Researcher: One feature stands out on this target, a nuclear transport factor 2 family protein from Alphaproteobacteria: a tryptophan in a loop, a broad aromatic surface with an acidic residue just before it. What would a binder need to put there? Here are the starting sequences.
Target: MTTPAIVSAVIAAVNGGNLPGFLDLFDTMGVVDDWGSVYRGHEAIRAWSDRELIGVAANFTLKDAQQHGDTAWMRVQVGGNGFTGPSRFAFAMHDGRIVRMTITAD
Starting minibinder: NKKELIEKSEKLLSAVKKLEKEGKVDMDAIFYDPEALEAYEEFKKALEEYGKEHPELLEQFEHTKKTGQLSNLRKFLGFVISRLEK

In silico complex, binder last:
Amino acid sequence: MTTPAIVSAVIAAVNGGNLPGFLDLFDTMGVVDDWGSVYRGHEAIRAWSDRELIGVAANFTLKDAQQHGDTAWMRVQVGGNGFTGPSRFAFAMHDGRIVRMTITAD
Amino acid sequence: NKKELIEKSEKLLSAVKKLEKEGKVDMDAIFYDPEALEAYEEFKKALEEYGKEHPELLEQFEHTKKTGQLSNLRKFLGFVISRLEK
């Protein structure tokens, strides 16, 4: 029906190559857990994104998403010049900012 | 054989995670680590056999190798395990 706001924002930032906008979605001490590799804080997330996400022109095509209070998830097809394939993203949020984004196999 | 591919995928995944913890980024690191190299060769053999009926996995492996990054190999291995355990 409707896509959760955080899901839409993440997809728009990534697909638009908007690294500052992507970082602003995270709490200042937010965490990315990328298939088991953990990056804490905006500086680490920026470096990770440069190597593995926005810096490699990742593109998300949404398959499905839901939100349940302060948690949300999305299933996407990832394309671009880095990893390609289906992925599942889980978001834990606080005050509308991501405190943890976990990426795993779909 | 599905079971063999899962086992070899898990072994290589463990080796790749260890290399990443050591700060390695490039897949070339596999060739300088005897345990990782053994796991890699065993995985390749199992994937080639299983991929005879699943060519999309072979194509994805070729893409993964083209990137040259351990992180992409880690993610591919996670994808293979997840797919086969379903």
């Amino acid at each position: 029906m409707t896509t959760p706001a955080i899901v839409s924002a993440v997809i728009a930032a990534v697909n638009g190559g908007n690294l500052p906008g992507f970082l602003d979605l995270f709490d200042t001490m937010g965490v990315v857990d990328d298939w088991g590799s953990v990056y804490r804080g905006h500086e680490a997330i920026r470096a990770w994104s440069d190597r593995e996400l926005i810096g490699v022109a990742a593109n998300f095509t949404l398959k499905d998403a839901q939100q349940h209070g302060d948690t949300a998830w999305m299933r996407v097809q990832v394309g671009g010049n880095g990893f390609t394939g289906p992925s599942r993203f889980a978001f834990a949020m606080h005050d509308g900012r991501i405190v943890r984004m976990t990426i795993t196999a779909d | 054989n599905k079971k063999e591919l899962i086992e070899k995928s898990e072994k290589l995944l463990s080796a790749v995670k260890k290399l990443e913890k050591e700060g390695k980024v490039d897949m070339d690191a596999i060739f300088y680590d005897p345990e990782a190299l053994e796991a890699y060769e065993e995985f390749k053999k199992a994937l080639e056999e299983y991929g005879k009926e699943h060519p999309e996995l072979l194509e994805q492996f070729e893409h993964t190798k083209k990137t040259g990054q351990l992180s992409n190999l880690r993610k591919f291995l996670g994808f293979v395990i997840s797919r086969l355990e379903k």

Modeller: The tryptophan is Trp35 and its acidic neighbor is Asp34. Glu52 adds more negative charge, and Phe83 offers a second aromatic ring. One caution: structures and outcomes alike are computed, with each swap's effect inferred from how a structure prediction model rates the interface, not from any measurement. The starting design is the current lead, but the model can't place it reliably, so its contacts are unknown.

Researcher: The first round is K17R/G78L. Position 17 is in the binder's helix 1 and 78 in helix 5. What happens?

Modeller: The pair is expected to enhance affinity, so it becomes the current lead. A dependable pose now appears, with Leu78 against the target's Trp35, while Arg17 has no steady contact. A greasy side chain plausibly suits that aromatic surface better than glycine, which has no side chain to offer.

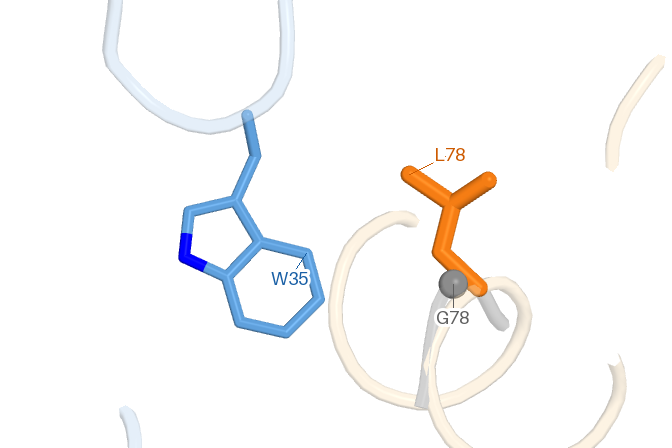
G78L beside the target's Trp35, with the old residue in gray, the new one in orange and the target in blue. Each close-up shows one of several predicted models, with close polar atoms joined by dashes; the description keeps to bonds found in a majority of the models.

Researcher: Next is E7K, also in helix 1. Glu7 has no steady contact with the target. Does reversing its charge matter?

Modeller: Yes, affinity is expected to fall, and the lead stays as it is. Lys7 touches nothing either. Far along the chain, the binder's Lys86 loses its hydrogen bond to the backbone of the target's Asp106, but the contacts don't show why a change at position 7 would cause that.

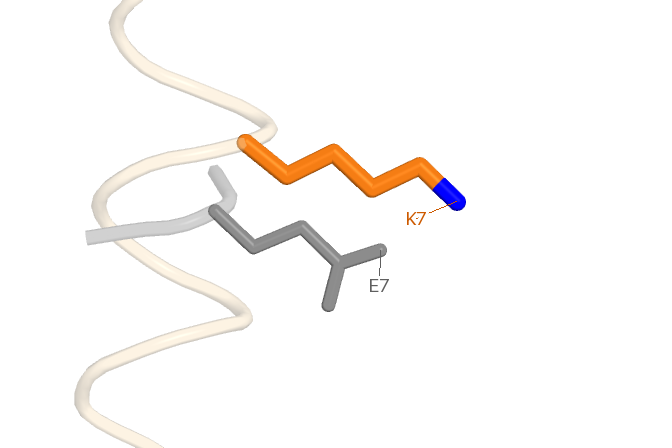
E7K in helix 1, where no target residue is close enough to be drawn.

Researcher: Then Q60L/Q69K. Gln60, in helix 4, lightly meets the target's Thr84 and Gly85. Gln69, in the loop before helix 5, grazes its Arg51.

Modeller: This round is expected to reduce affinity strongly, so neither swap is kept. The pose is no longer reliable, leaving no new contacts to read. One possible factor is Lys69, which would bring positive charge toward the positive Arg51.

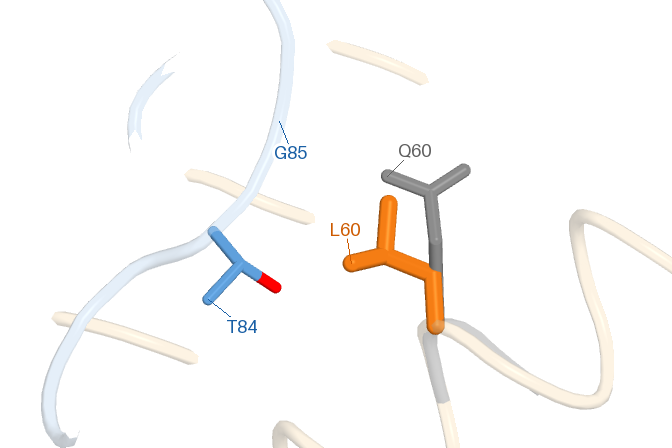
Q60L near the target's Thr84 and Gly85, with the variant laid onto the earlier design's pose.

Researcher: What about N72D/F79V, both in helix 5? Asn72 rests on the target's Phe83, and Phe79 on its Pro86.

Modeller: Reduced affinity is the expectation, and the lead is unchanged. The model loses its reliable pose here too. Asp72 may be part of the problem, since it would set a full charge against the Phe83 ring, but the round can't separate the two swaps.

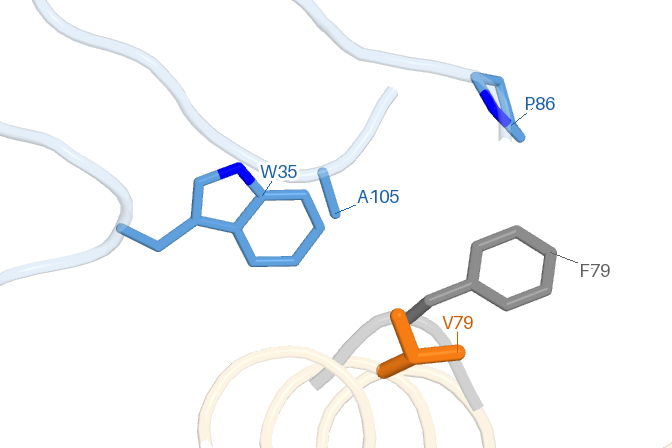
F79V near the target's Trp35, Pro86 and Ala105.

Researcher: Now R74K/K86E. Arg74, in helix 5, hydrogen-bonds to the backbone of the target's Trp35 and to Ser37. Lys86, at the binder's tail, bonds to the backbone of Asp106.

Modeller: Affinity is expected to drop by a large margin, so both original residues stay. No trustworthy pose remains. Glu86 would bring negative charge toward Asp106, which is a likely handicap, though R74K may contribute as well.

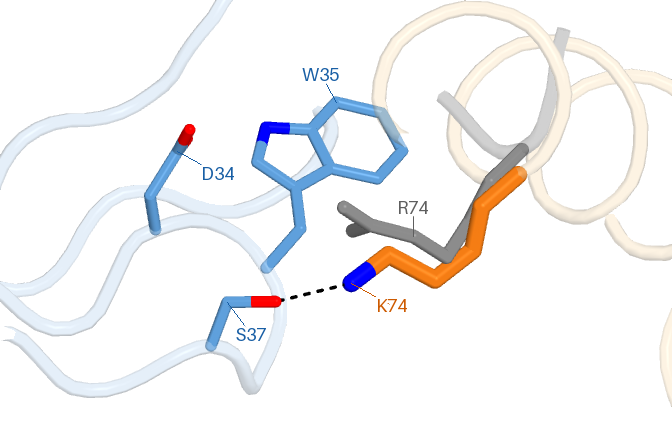
R74K near the target's Asp34, Trp35 and Ser37.

Researcher: K75H/F76R/K86G is a triple. In helix 5, Lys75 forms salt bridges with the target's Asp34 and Glu52 and lies along Trp35 and Phe83, while Phe76 only brushes Phe83. Lys86 still bonds to the backbone of Asp106.

Modeller: A large reduction in affinity is expected, and the lead holds. The pose becomes unreliable. Histidine is often uncharged near neutral pH, so it would probably answer the two acids less well than lysine. With three swaps together, that is only part of a possible explanation.

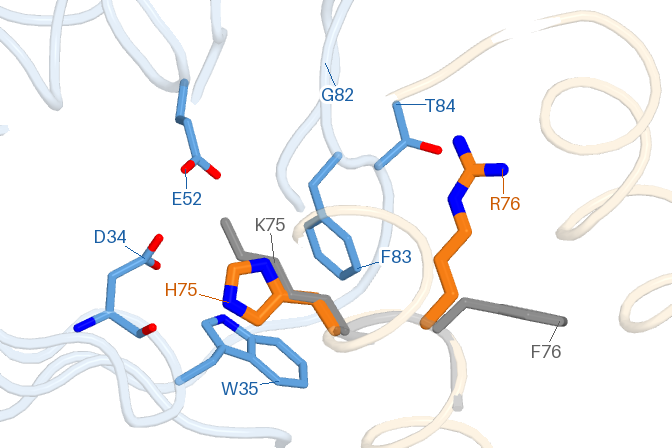
K75H and F76R near the target's Asp34, Trp35, Glu52, Gly82, Phe83 and Thr84, with the variant laid onto the earlier design's pose.

Researcher: T67S/K75Y tries an aromatic at 75 instead. Thr67, in helix 4, sits against the target's Gly82, and Lys75 has the salt bridges and ring contacts just described.

Modeller: This too is expected to reduce affinity greatly, and it isn't carried forward. There is no reliable pose to inspect. Tyrosine could offer a ring to Trp35 and Phe83, but it lacks the positive charge that pairs with Asp34 and Glu52.

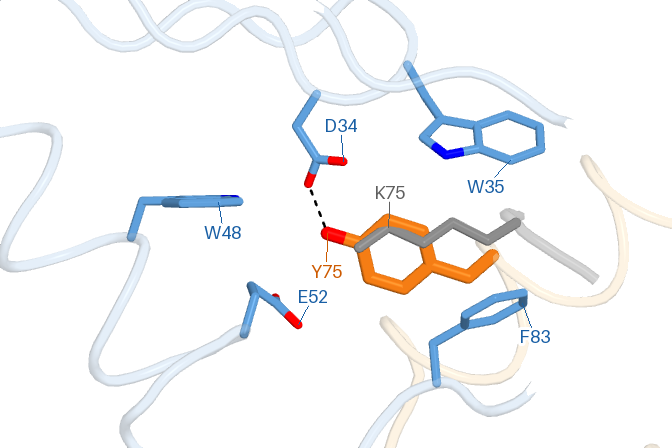
K75Y near the target's Asp34, Trp35, Trp48, Glu52 and Phe83.

Researcher: S71K/K75A seems to move the positive charge along helix 5. Ser71 hydrogen-bonds to the target's Glu52, and Lys75 bridges Asp34 and Glu52. Can Lys71 compensate?

Modeller: Apparently not: affinity is expected to be reduced, and the lead remains. The pose is again uncertain. Alanine is short and neutral, so position 75 can no longer supply a salt bridge, and a lysine at 71 doesn't appear to make up for it.

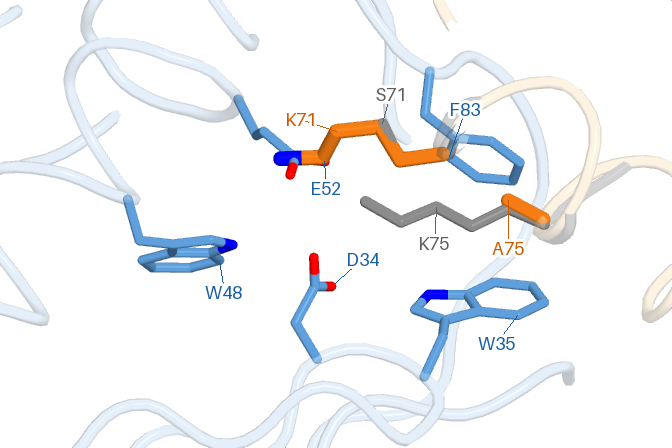
S71K and K75A near the target's Asp34, Trp35, Trp48, Glu52 and Phe83, with the variant laid onto the earlier design's pose.

Researcher: F79S is a single swap. Phe79 rests on the target's Pro86, so serine gives up a large greasy surface.

Modeller: Even so, the swap is expected to enhance affinity, and Ser79 enters the current lead. It makes only light contact with Trp35, Pro86 and Ala105. Those contacts don't explain the gain; perhaps a small polar residue is simply easier to accommodate at this spot.

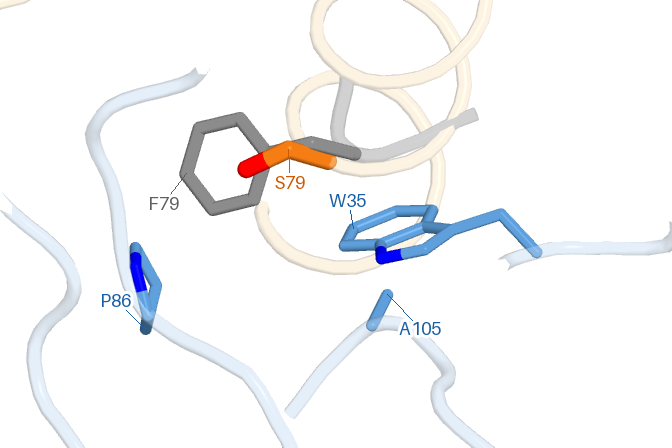
F79S near the target's Trp35, Pro86 and Ala105.

Researcher: From that lead comes N72V/F76L. Asn72 lies on the target's Phe83 and hydrogen-bonds to its backbone. Phe76 brushes the same residue.

Modeller: Affinity is expected to improve, so both swaps are carried forward. Val72 gives up the hydrogen bond but nestles against Gly82 and Phe83, and Leu76 keeps the same faint contact as before. A nonpolar side chain probably suits the Phe83 ring, though the pair was not split.

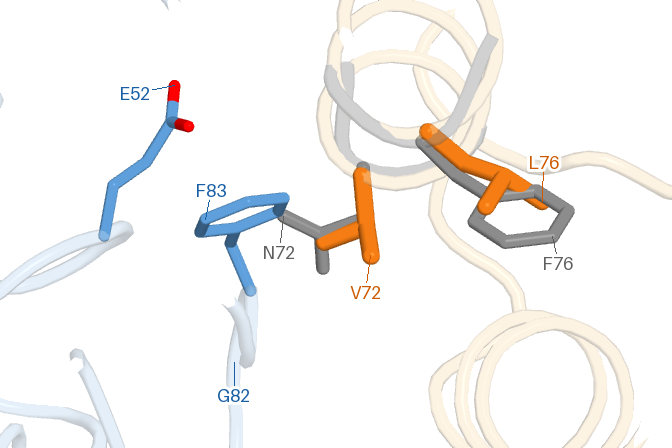
N72V and F76L near the target's Glu52, Gly82 and Phe83.

Researcher: K75G/L78Y comes next. Lys75 still has its salt bridges to Asp34 and Glu52, and Leu78 still covers Trp35.

Modeller: The combination is expected to reduce affinity severely, and the lead stands. The reliable pose disappears. Glycine removes the charged side chain altogether, a plausible cause, but the effect of Tyr78 can't be judged separately.

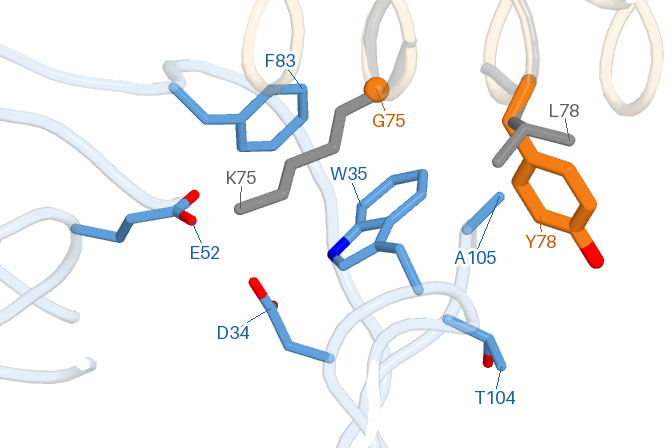
K75G and L78Y near the target's Asp34, Trp35, Glu52, Phe83, Thr104 and Ala105, with the variant laid onto the earlier design's pose.

Researcher: How about H63N/R74S? His63, in helix 4, sits against the target's Asn81 and Thr84 and hydrogen-bonds to the backbone of Gly82. Arg74 bonds to the backbone of Trp35 and to Ser37.

Modeller: Expect reduced affinity; neither swap is kept. Asn63 has a hydrogen bond to Thr84 but loses the other contacts, and Ser74 finds no steady partner. Serine is much shorter than arginine, so it probably can't reach what Arg74 reached.

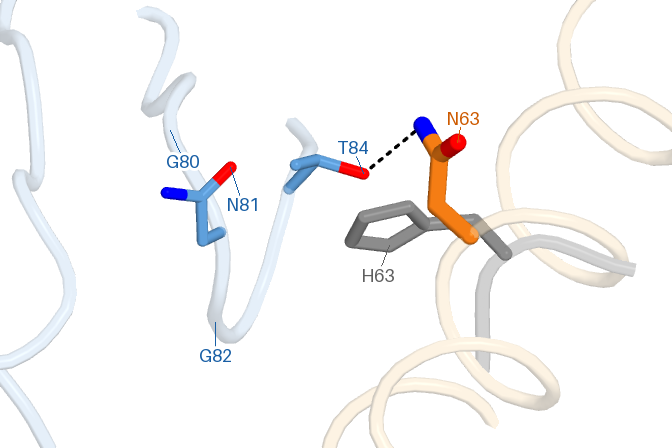
H63N near the target's Gly80, Asn81, Gly82 and Thr84.

Researcher: Q69S/L76F/R83Q puts phenylalanine back at 76. Gln69 grazes the target's Arg51, Leu76 brushes Phe83, and Arg83, late in helix 5, has no steady contact.

Modeller: The triple is expected to enhance affinity and becomes the current lead. Phe76 brushes Phe83 just as leucine did, while Ser69 and Gln83 make no steady contact. Elsewhere, Ser79 now rests on Phe83, but Arg74 loses its bond to Ser37. These mixed changes don't reveal which swap helps.

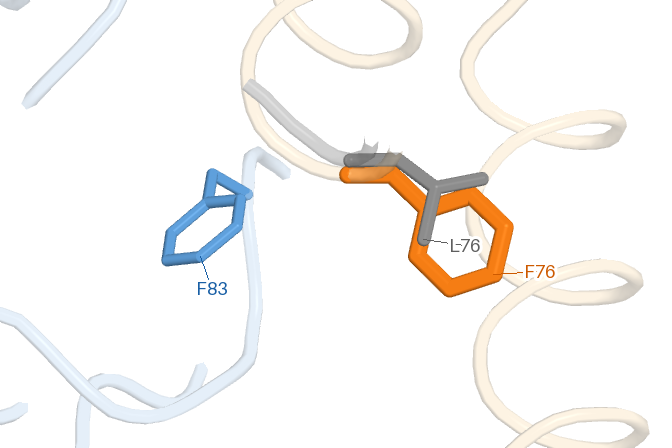
L76F near the target's Phe83.

Researcher: T67Q/V72A/K86Y touches three contact points. Thr67 sits against the target's Gly82, Val72 against Gly82 and Phe83, and Lys86 bonds to the backbone of Asp106.

Modeller: Affinity is expected to suffer a large loss, so all three are dropped. The pose can't be trusted. Alanine offers less nonpolar surface to Phe83 than valine does, which may contribute, but the round doesn't isolate it.

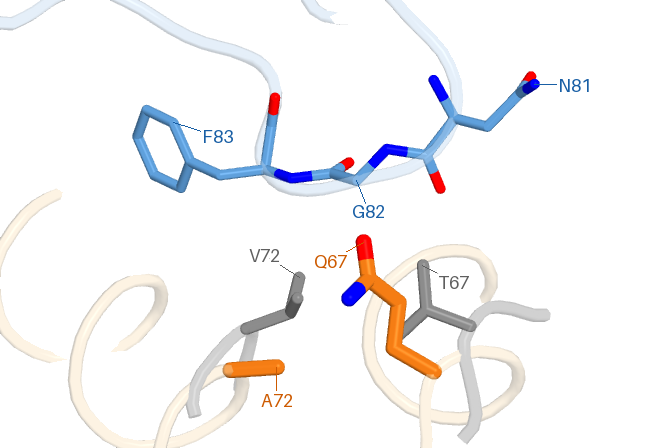
T67Q and V72A near the target's Asn81, Gly82 and Phe83.

Researcher: Q60T/K75R keeps the positive charge at 75. Gln60 lightly meets the target's Thr84 and Gly85, and Lys75 has its two salt bridges plus Trp35 and Phe83.

Modeller: It is still expected to reduce affinity, and the lead keeps Gln60 and Lys75. Arg75 retains both salt bridges and both ring contacts, while Thr60 keeps only a light touch on Thr84. The contacts don't account clearly for the drop.

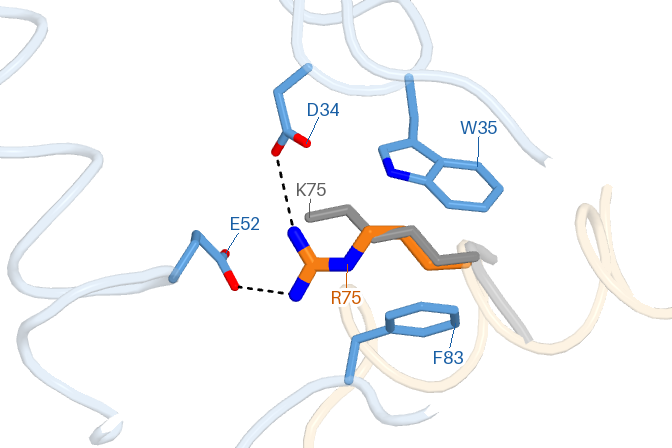
K75R near the target's Asp34, Trp35, Glu52 and Phe83.

Researcher: And L78Q/S79H? Leu78 covers the target's Trp35, and Ser79 rests on Phe83.

Modeller: A steep fall in affinity is expected, so the lead is unchanged. Gln78 still lies against Trp35, and His79 moves to Pro86, away from Phe83. A polar glutamine is probably a poorer match for Trp35 than leucine, though His79 could also be responsible.

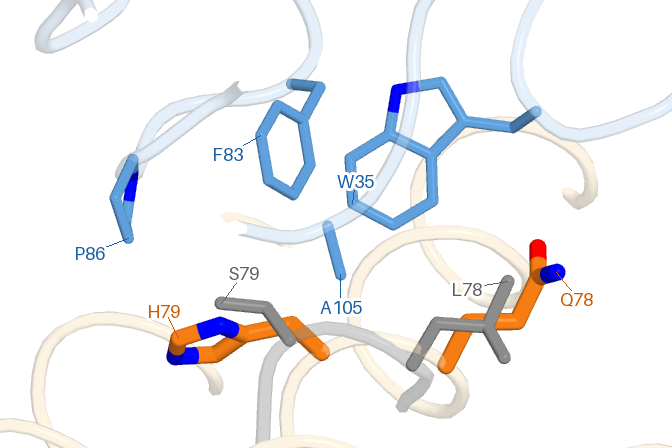
L78Q and S79H near the target's Trp35, Phe83, Pro86 and Ala105.

Researcher: S71G/F76M follows. Ser71 hydrogen-bonds to the target's Glu52, and Phe76 brushes Phe83.

Modeller: This round is expected to reduce affinity by a large amount and is set aside. Gly71 only skims Glu52, and Met76 brushes Phe83 as before. Arg74 gains hydrogen bonds to the backbone of Asp34 and to Ser37, and Ser79 reaches Trp35, yet the prediction still worsens. Glycine has no side chain to replace serine's hydrogen bond, a likely part of the cost.

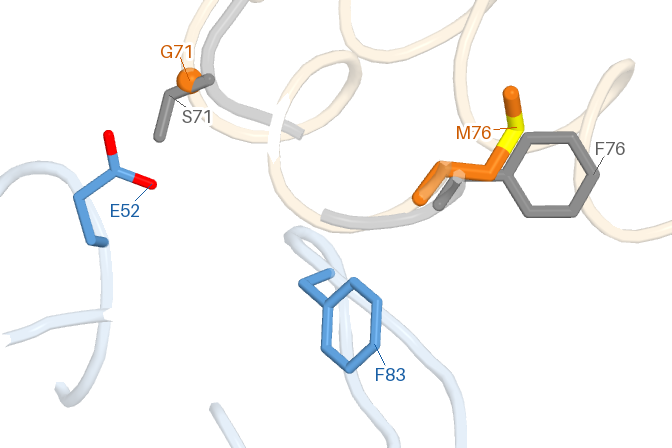
S71G and F76M near the target's Glu52 and Phe83.

Researcher: S79F revisits position 79 alone, now that Ser79 rests on the target's Phe83.

Modeller: Affinity is expected to decrease, and serine stays. Phe79 lies against Trp35 and Pro86 but leaves Phe83. More aromatic surface isn't enough here; its bulk may fit poorly, which would agree with the earlier F79S result.

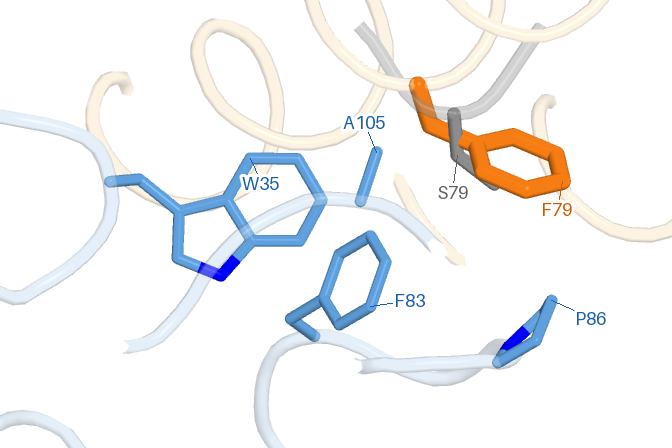
S79F near the target's Trp35, Phe83, Pro86 and Ala105.

Researcher: K66R is a conservative swap in helix 4, where Lys66 has no steady contact with the target.

Modeller: It is expected to leave affinity about the same, so the lead is retained. Arg66 has no steady contact either, and the positive charge is preserved, which fits the flat result.

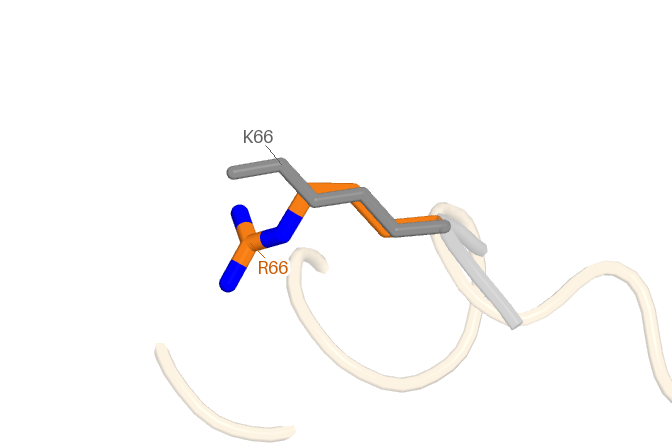
K66R in helix 4, where no target residue is close enough to be drawn.

Researcher: So which design finishes as the overall best?

Modeller: The lead from the Q69S/L76F/R83Q round, which is expected to bind far better than the starting design.
Final minibinder: NKKELIEKSEKLLSAVRKLEKEGKVDMDAIFYDPEALEAYEEFKKALEEYGKEHPELLEQFEHTKKTGSLSVLRKFLLSVISQLEK

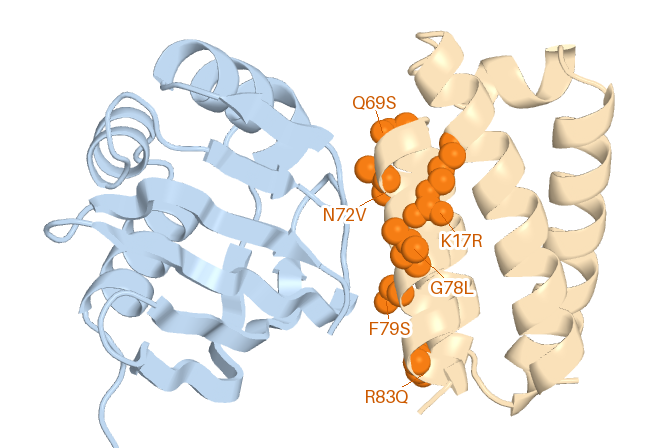
The whole final complex, with the target in pale blue, the binder in pale orange and the side chains that differ from the start as orange spheres.

Researcher: What, then, does this target want from a binder?

Modeller: The predictions favor a helix 5 that combines charge with nonpolar surface. Lys75 is central, meeting Asp34 and Glu52 while lying along Trp35 and Phe83. Every replacement tried there, even arginine, sits in a weaker round, though always with a partner swap. Leu78 suits Trp35, and Val72 suits Phe83 and Gly82.

Researcher: And the polar positions?

Modeller: Keep Ser71 for Glu52, Arg74 for the backbone of Trp35, and His63 and Thr67 around Gly82. At the tail, Ser82 and Lys86 both hydrogen-bond to the backbone of Asp106. Changes at 63, 67, 71, 74 and 86 all come in weaker rounds, but never alone, so their separate costs remain uncertain.

Researcher: What should a designer avoid?

Modeller: Avoid losing the positive charge at 75, placing acid at 72 or 86, or filling 79 with phenylalanine; serine is favored over it in both direct comparisons. Position 76 is more tolerant, since leucine and phenylalanine both appear in improved designs. Finally, don't assume that a residue without contacts is free to change: K66R is neutral, but E7K is not.